Biochemist: The target is a DUF5615 domain-containing protein from Alphaproteobacteria, possibly just one domain of it: MKFLIDANLPDQLTREFVDAGHECTHVETILPRYSPDTTIARIANETGAVVVSRDSDYAQFSRDGLLTAPLIWVRLGNLRRAALAAAIRSRLPAIINSIEAGERIIVIR

The starting design is a 69-residue minibinder: QKVFKYKLFGNTFEIIIDDNYITFYNADKKSIVFRVPRKGYEPYVKEEDGKKYLYIFYKDRPLKLELLQ

Where do they meet?

Structural biologist: Binder F9, on a loop, nestles among target K2, L4, E23, C24, T25, T47 and A49. The binder's strands cover the target's I30, L31 and P32 and a helix carrying T39, I43, E46 and T47. Binder N26 and S31 hydrogen-bond to target E46, while binder D60 and R61 lie near target R33. Every structure and outcome here comes from a prediction model, and no binding has been measured.

Biochemist: Take the starting design as the incumbent. What happens with binder mutations N to K at position 26, S to Q at 31, V to S at 33 and K to Y at 64?

Structural biologist: They are predicted to weaken binding greatly. No reliable pose emerges, so blame is hard to assign, but the design replaces both hydrogen-bond partners of target E46 and the valine against target I43.

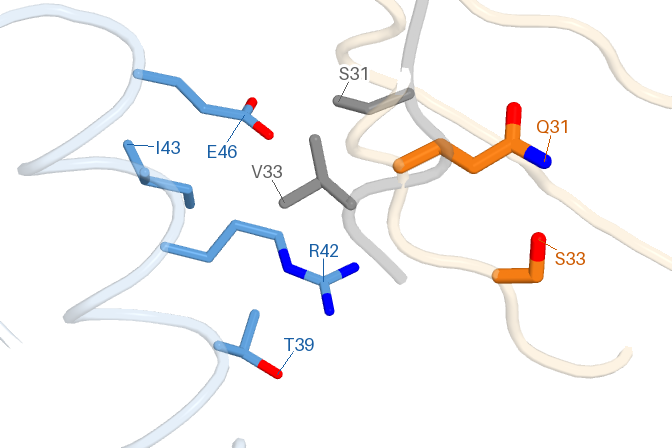
V to S at 33 and S to Q at 31, overlaid on the incumbent's pose near target T39, R42, I43 and E46, with old side chains gray, new ones orange and target residues blue. Dashes in these pictures mark polar contacts in a single prediction; the discussion ignores those that don't recur across predictions.

Biochemist: And F to T at position 9 with F to W at 24?

Structural biologist: That is a far poorer predicted binder, again without a trustworthy pose. Binder F24 only grazes target I30, whereas F9 is well surrounded, so I suspect the small threonine leaves a gap.

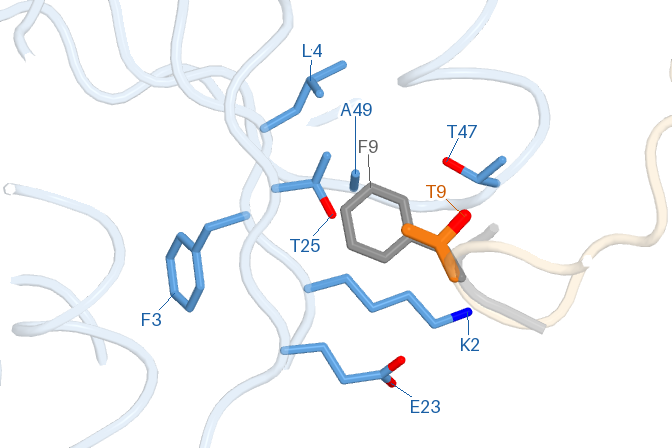
F to T at 9, overlaid on the incumbent's pose near target K2, L4, T25 and T47.

Biochemist: What about F to W at position 24, Y to H at 58, R to H at 61 and L to I at 63?

Structural biologist: The set is computed to be favorable and becomes the incumbent. Binder H61 keeps the arginine's hydrogen bonds to the backbone of target E28 and L31, and adds one to target R33, plausibly relieving repulsion between two positive charges. Binder I63 reaches target P32, and binder K64 gains a backbone hydrogen bond with target T29. Binder W24 and H58 make little or no contact, and no single mutation can take the credit.

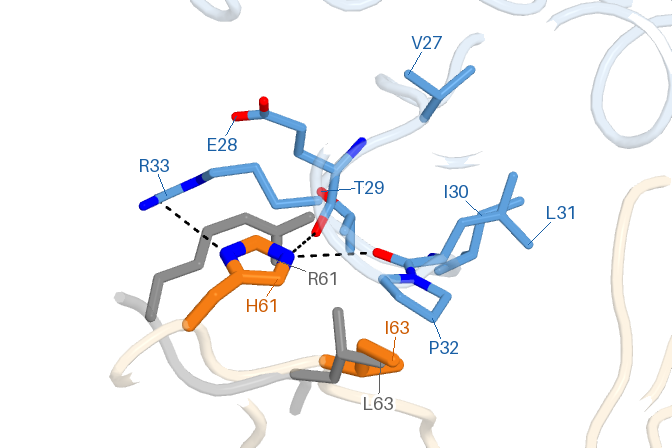
R to H at 61 and L to I at 63, with target E28 through R33.

Biochemist: How does F to I at position 9 fare on its own?

Structural biologist: It is predicted to weaken binding sharply. The backbone still hydrogen-bonds to target K2, and now to E23, but packing against target E23 and C24 disappears. A branched side chain apparently cannot substitute for the broad, flat ring.

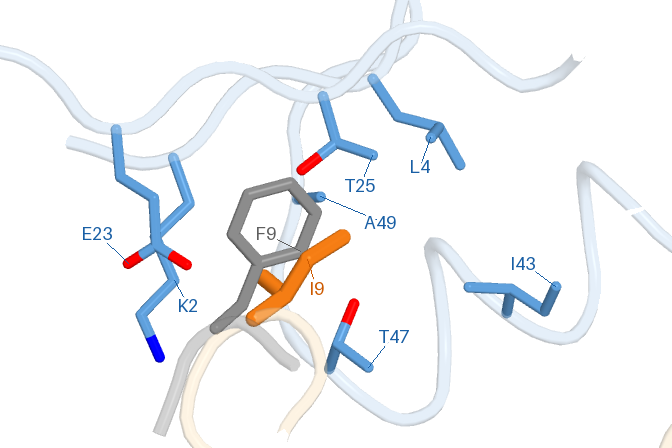
F to I at 9, with target K2, L4, E23, T25 and T47.

Biochemist: Suppose we change Y to T at position 6, S to E at 31, R to Q at 35 and H to N at 61.

Structural biologist: The combination is computed to be highly unfavorable. Binder E31 forms a salt bridge with target R42, but puts a negative charge beside target E46, where serine offered a hydrogen bond. Binder N61 loses the histidine's hydrogen bonds and merely touches target R33. Either could be costly; positions 6 and 35 make no lasting target contact.

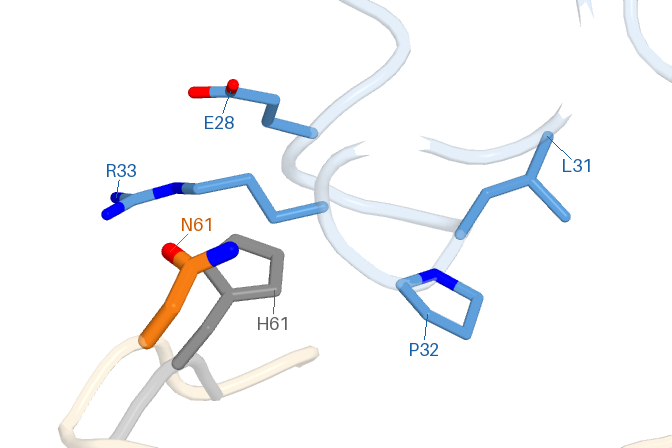
H to N at 61, with target E28, L31, P32 and R33.

Biochemist: And F to S at position 13, V to E at 33, H to D at 61 and I to Q at 63?

Structural biologist: These give a much poorer predicted binder with no dependable pose. In the incumbent, binder F13 touches target T47, V33 touches target I43, and I63 covers target I30 through P32. Making all three polar probably sacrifices hydrophobic packing, and the histidine goes too.

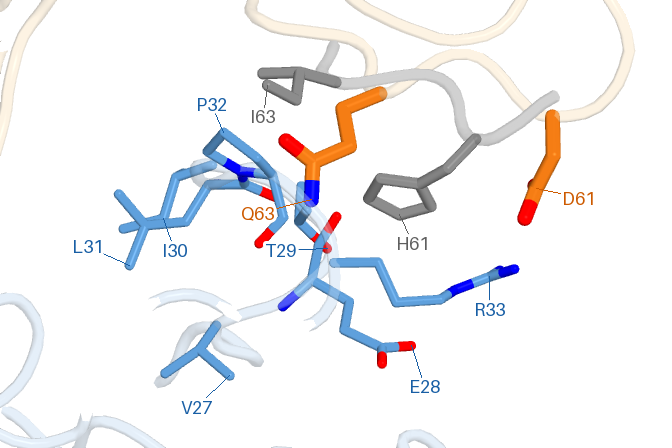
I to Q at 63 and H to D at 61, overlaid on the incumbent's pose near target E28 through R33.

Biochemist: What does F to R at position 9 do alongside F to S at 13?

Structural biologist: The pair is predicted to weaken binding severely, and the binder docks differently. Its R9 abandons the phenylalanine's pocket for a salt bridge with target E28, near the like-charged R33, while its S13 trades target T47 for the backbone of T29. These polar contacts seem a poor exchange for two aromatic rings.

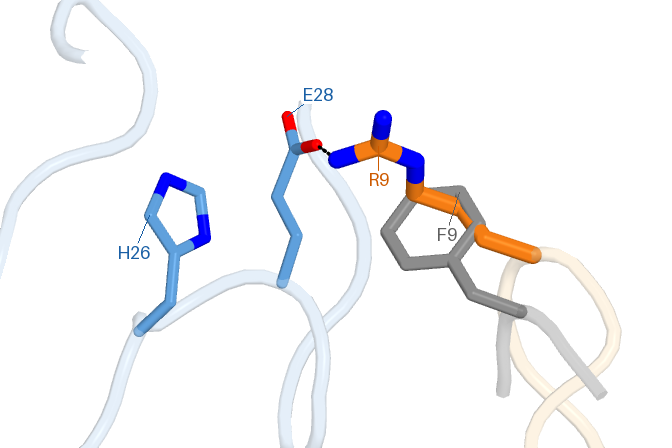
F to R at 9, with the old binder overlaid on the new pose near target H26 and E28.

Biochemist: How about L to F at position 65?

Structural biologist: This is a better predicted binder, and it takes over as incumbent. Both side chains rest on target I30, but the larger ring may cover that hydrophobic residue more fully. Binder I63 also gains contact with target T29.

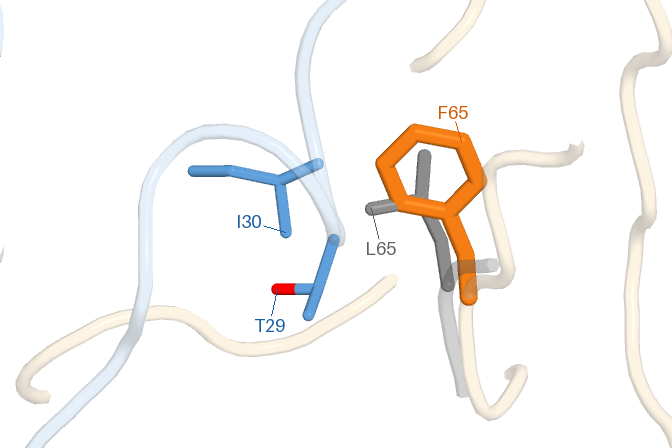
L to F at 65, with target T29 and I30.

Biochemist: And L to V at position 8 with K to Q at 29?

Structural biologist: Together they are computed to be strongly unfavorable. Binder V8 still touches target I30 but no longer T25, and neighboring binder F9 loses its backbone hydrogen bond to target K2. Binder Q29 stays against target E46 without lysine's complementary charge. Either mutation could be responsible.

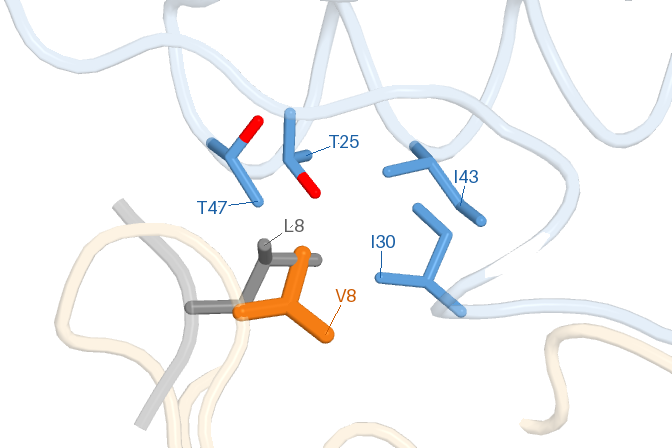
L to V at 8, with target T25, I30, I43 and T47.

Biochemist: What comes of N to S at position 26?

Structural biologist: It is predicted to weaken binding substantially. Serine appears too short to keep the hydrogen bond to target E46, and binder K29 and S31 lose hold of that glutamate too. The asparagine may organize the whole polar cluster.

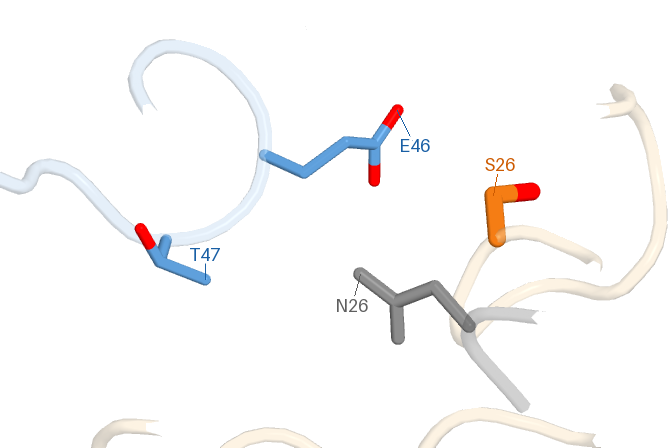
N to S at 26, with target E46 and T47.

Biochemist: And F to M at position 9 with N to P at 11?

Structural biologist: The design is a far poorer predicted binder. Its M9, though hydrophobic, misses target F3, L4, E23 and C24, which the ring reaches in the incumbent. Binder P11 still touches target T47, but may distort its strand, and binder S31 loses its hydrogen bond to target E46.

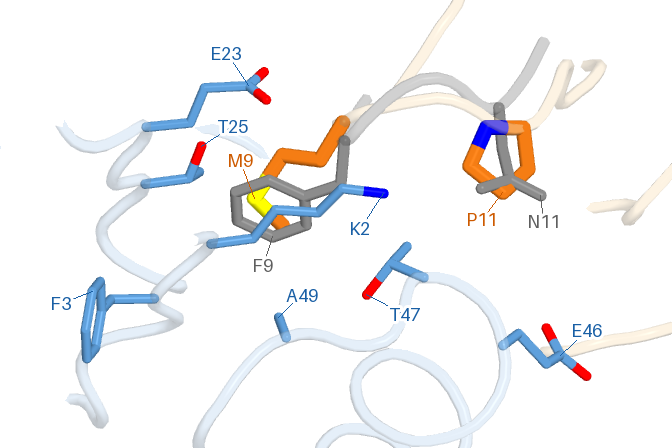
F to M at 9 and N to P at 11, with target K2, F3, E23, T25 and T47.

Biochemist: What if F to R at position 9 accompanies Y to W at 41?

Structural biologist: That is computed to be very unfavorable, and the model finds no convincing pose. Binder Y41 normally rests on target P32, and its mutation cannot be judged separately. Losing the ring at 9 is the likelier cause, given the other replacements there.

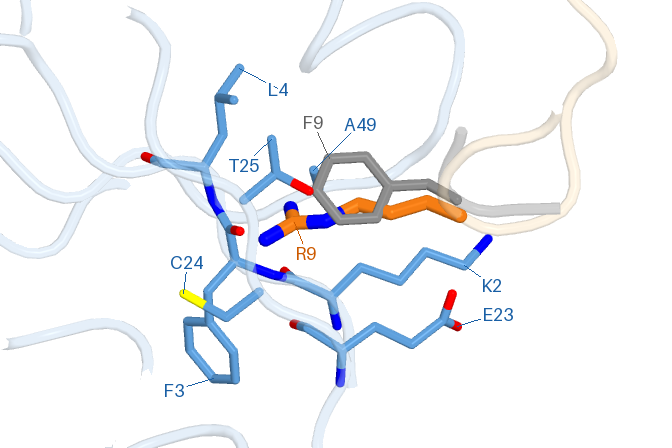
F to R at 9, overlaid on the incumbent's pose near target K2, F3, L4, E23 and T25.

Biochemist: How about K to R at position 29 with F to L at 34?

Structural biologist: They are predicted to strengthen binding, so both enter the incumbent. Binder R29 adds a hydrogen bond to the backbone of target E46. Binder L34 keeps only target P32, giving up L31, S35, P36 and T39, yet binder V33 gains a backbone hydrogen bond to that T39. Perhaps the smaller side chain lets the strand settle closer, though the two effects are not separated.

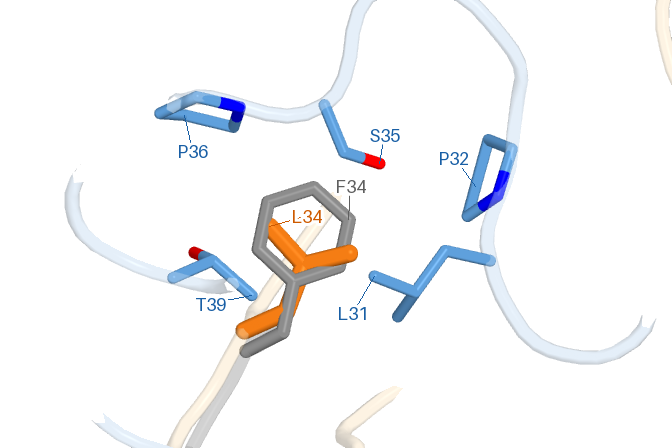
F to L at 34, with target L31, P32, S35, P36 and T39.

Biochemist: And N to Y at position 26?

Structural biologist: It yields a much poorer predicted binder. Tyrosine lies against target E46 and hydrogen-bonds to its backbone, and binder R29 gains a salt bridge there, but binder S31 loses its hydrogen bond. As with serine at 26, the cluster changes, suggesting that asparagine's geometry matters.

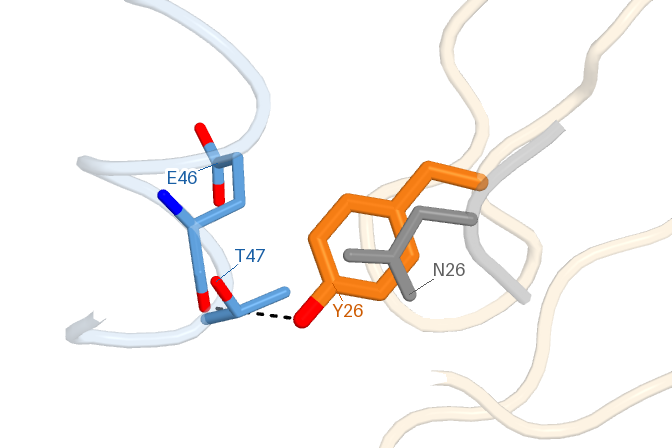
N to Y at 26, with target E46 and T47.

Biochemist: What about N to L at position 11?

Structural biologist: The mutation is computed to be strongly unfavorable. Leucine touches target T47 as asparagine does. Binder K64, some distance away, loses its backbone hydrogen bond with target T29, but the local contacts do not explain the result.

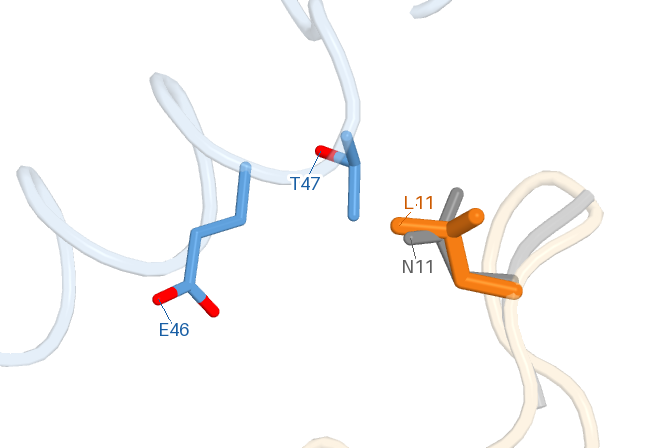
N to L at 11, with target E46 and T47.

Biochemist: And I to E at position 32?

Structural biologist: Predicted binding is essentially unchanged, so the incumbent stays. Isoleucine only brushes target R42, and glutamate hydrogen-bonds to it through the binder's backbone, so this side chain probably contributes little.

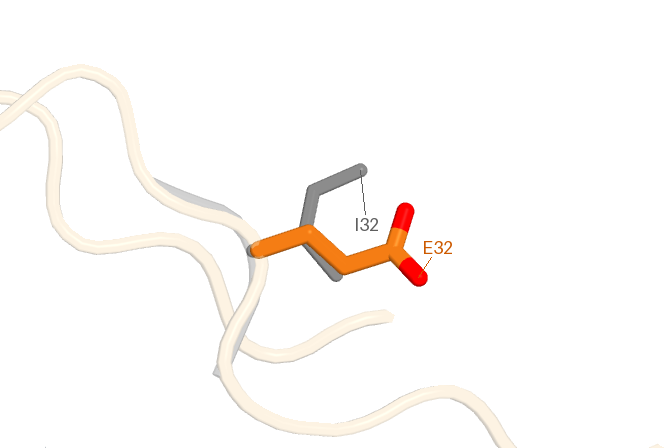
I to E at 32, with no target residue close enough to draw.

Biochemist: What happens when K to R at position 7 joins N to L at 11?

Structural biologist: The pair is computed to be about neutral and is not kept. Binder position 7 has no persistent target contact either way, and binder L11 still touches target T47. The contacts do not reveal why this fares so much better than leucine alone, so I read position 11 cautiously.

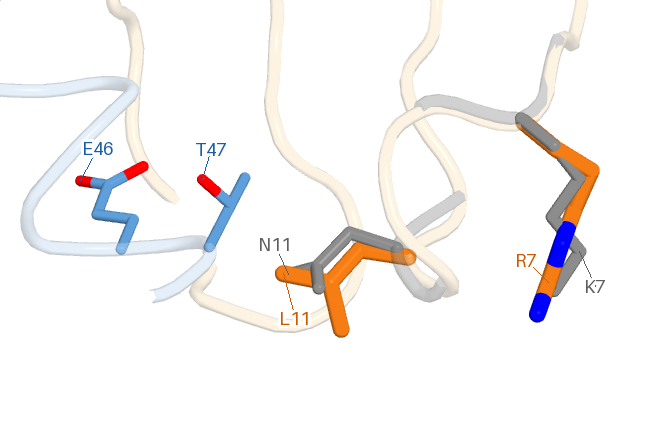
N to L at 11 and K to R at 7, with target E46 and T47.

Biochemist: And N to L at position 11 with V to L at 33?

Structural biologist: That is predicted to weaken binding. Binder L33 keeps the valine's contacts with target T39, R42 and I43. Binder L11 now touches target E46 too, and binder N26 and R29 lose their hydrogen bonds to it while binder D28 gains one. That rearrangement may be the cost, but its source is unclear.

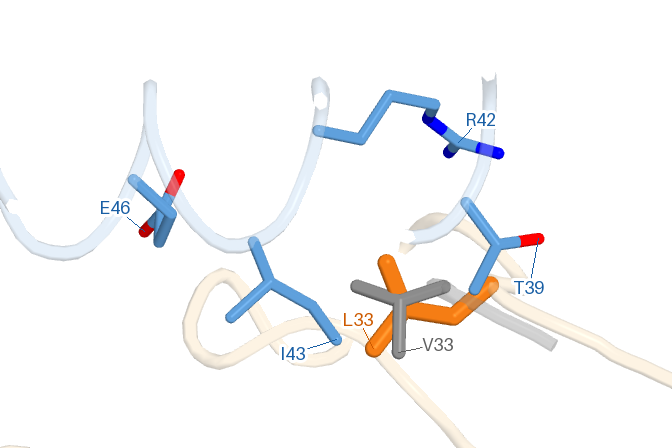
V to L at 33, with target T39, R42, I43 and E46.

Biochemist: Which design comes out best overall?

Structural biologist: The incumbent, a far better predicted binder than the start, with a confidently modelled interface. It carries F to W at 24, K to R at 29, F to L at 34, Y to H at 58, R to H at 61, L to I at 63 and L to F at 65: QKVFKYKLFGNTFEIIIDDNYITWYNADRKSIVLRVPRKGYEPYVKEEDGKKYLYIFHKDHPIKFELLQ

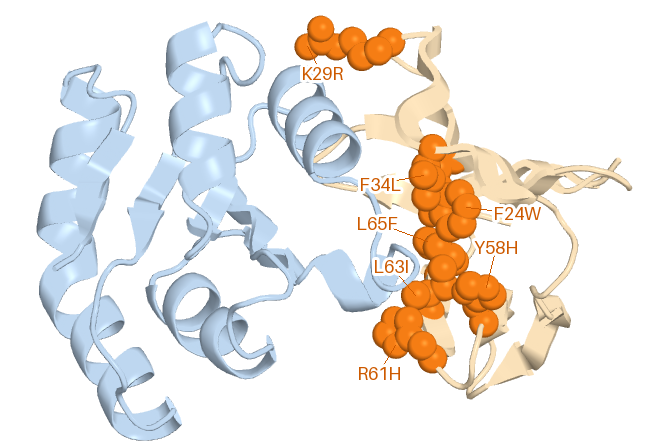
The final complex, with the target pale blue, the binder pale orange and side chains that differ from the start as orange spheres.

Biochemist: So what does this target want from a binder?

Structural biologist: The predictions favor phenylalanine at binder position 9, in the pocket around target K2, L4, T25 and T47, and a polar cluster of binder N26, S31 and R29 around target E46. They favor hydrophobic cover for target I30 through P32, with F65 the clearest case, joined by binder L8, W24, L34 and I63. Binder V33 sits against target I43, and histidine at 61 appears to suit target R33, although its support comes only from combined mutations.

They argue against replacing F9 or N26, putting a negative charge beside target E46, or making the hydrophobic contacts polar. A new salt bridge is no guarantee of better predicted binding when it comes at the expense of packing or hydrogen bonds.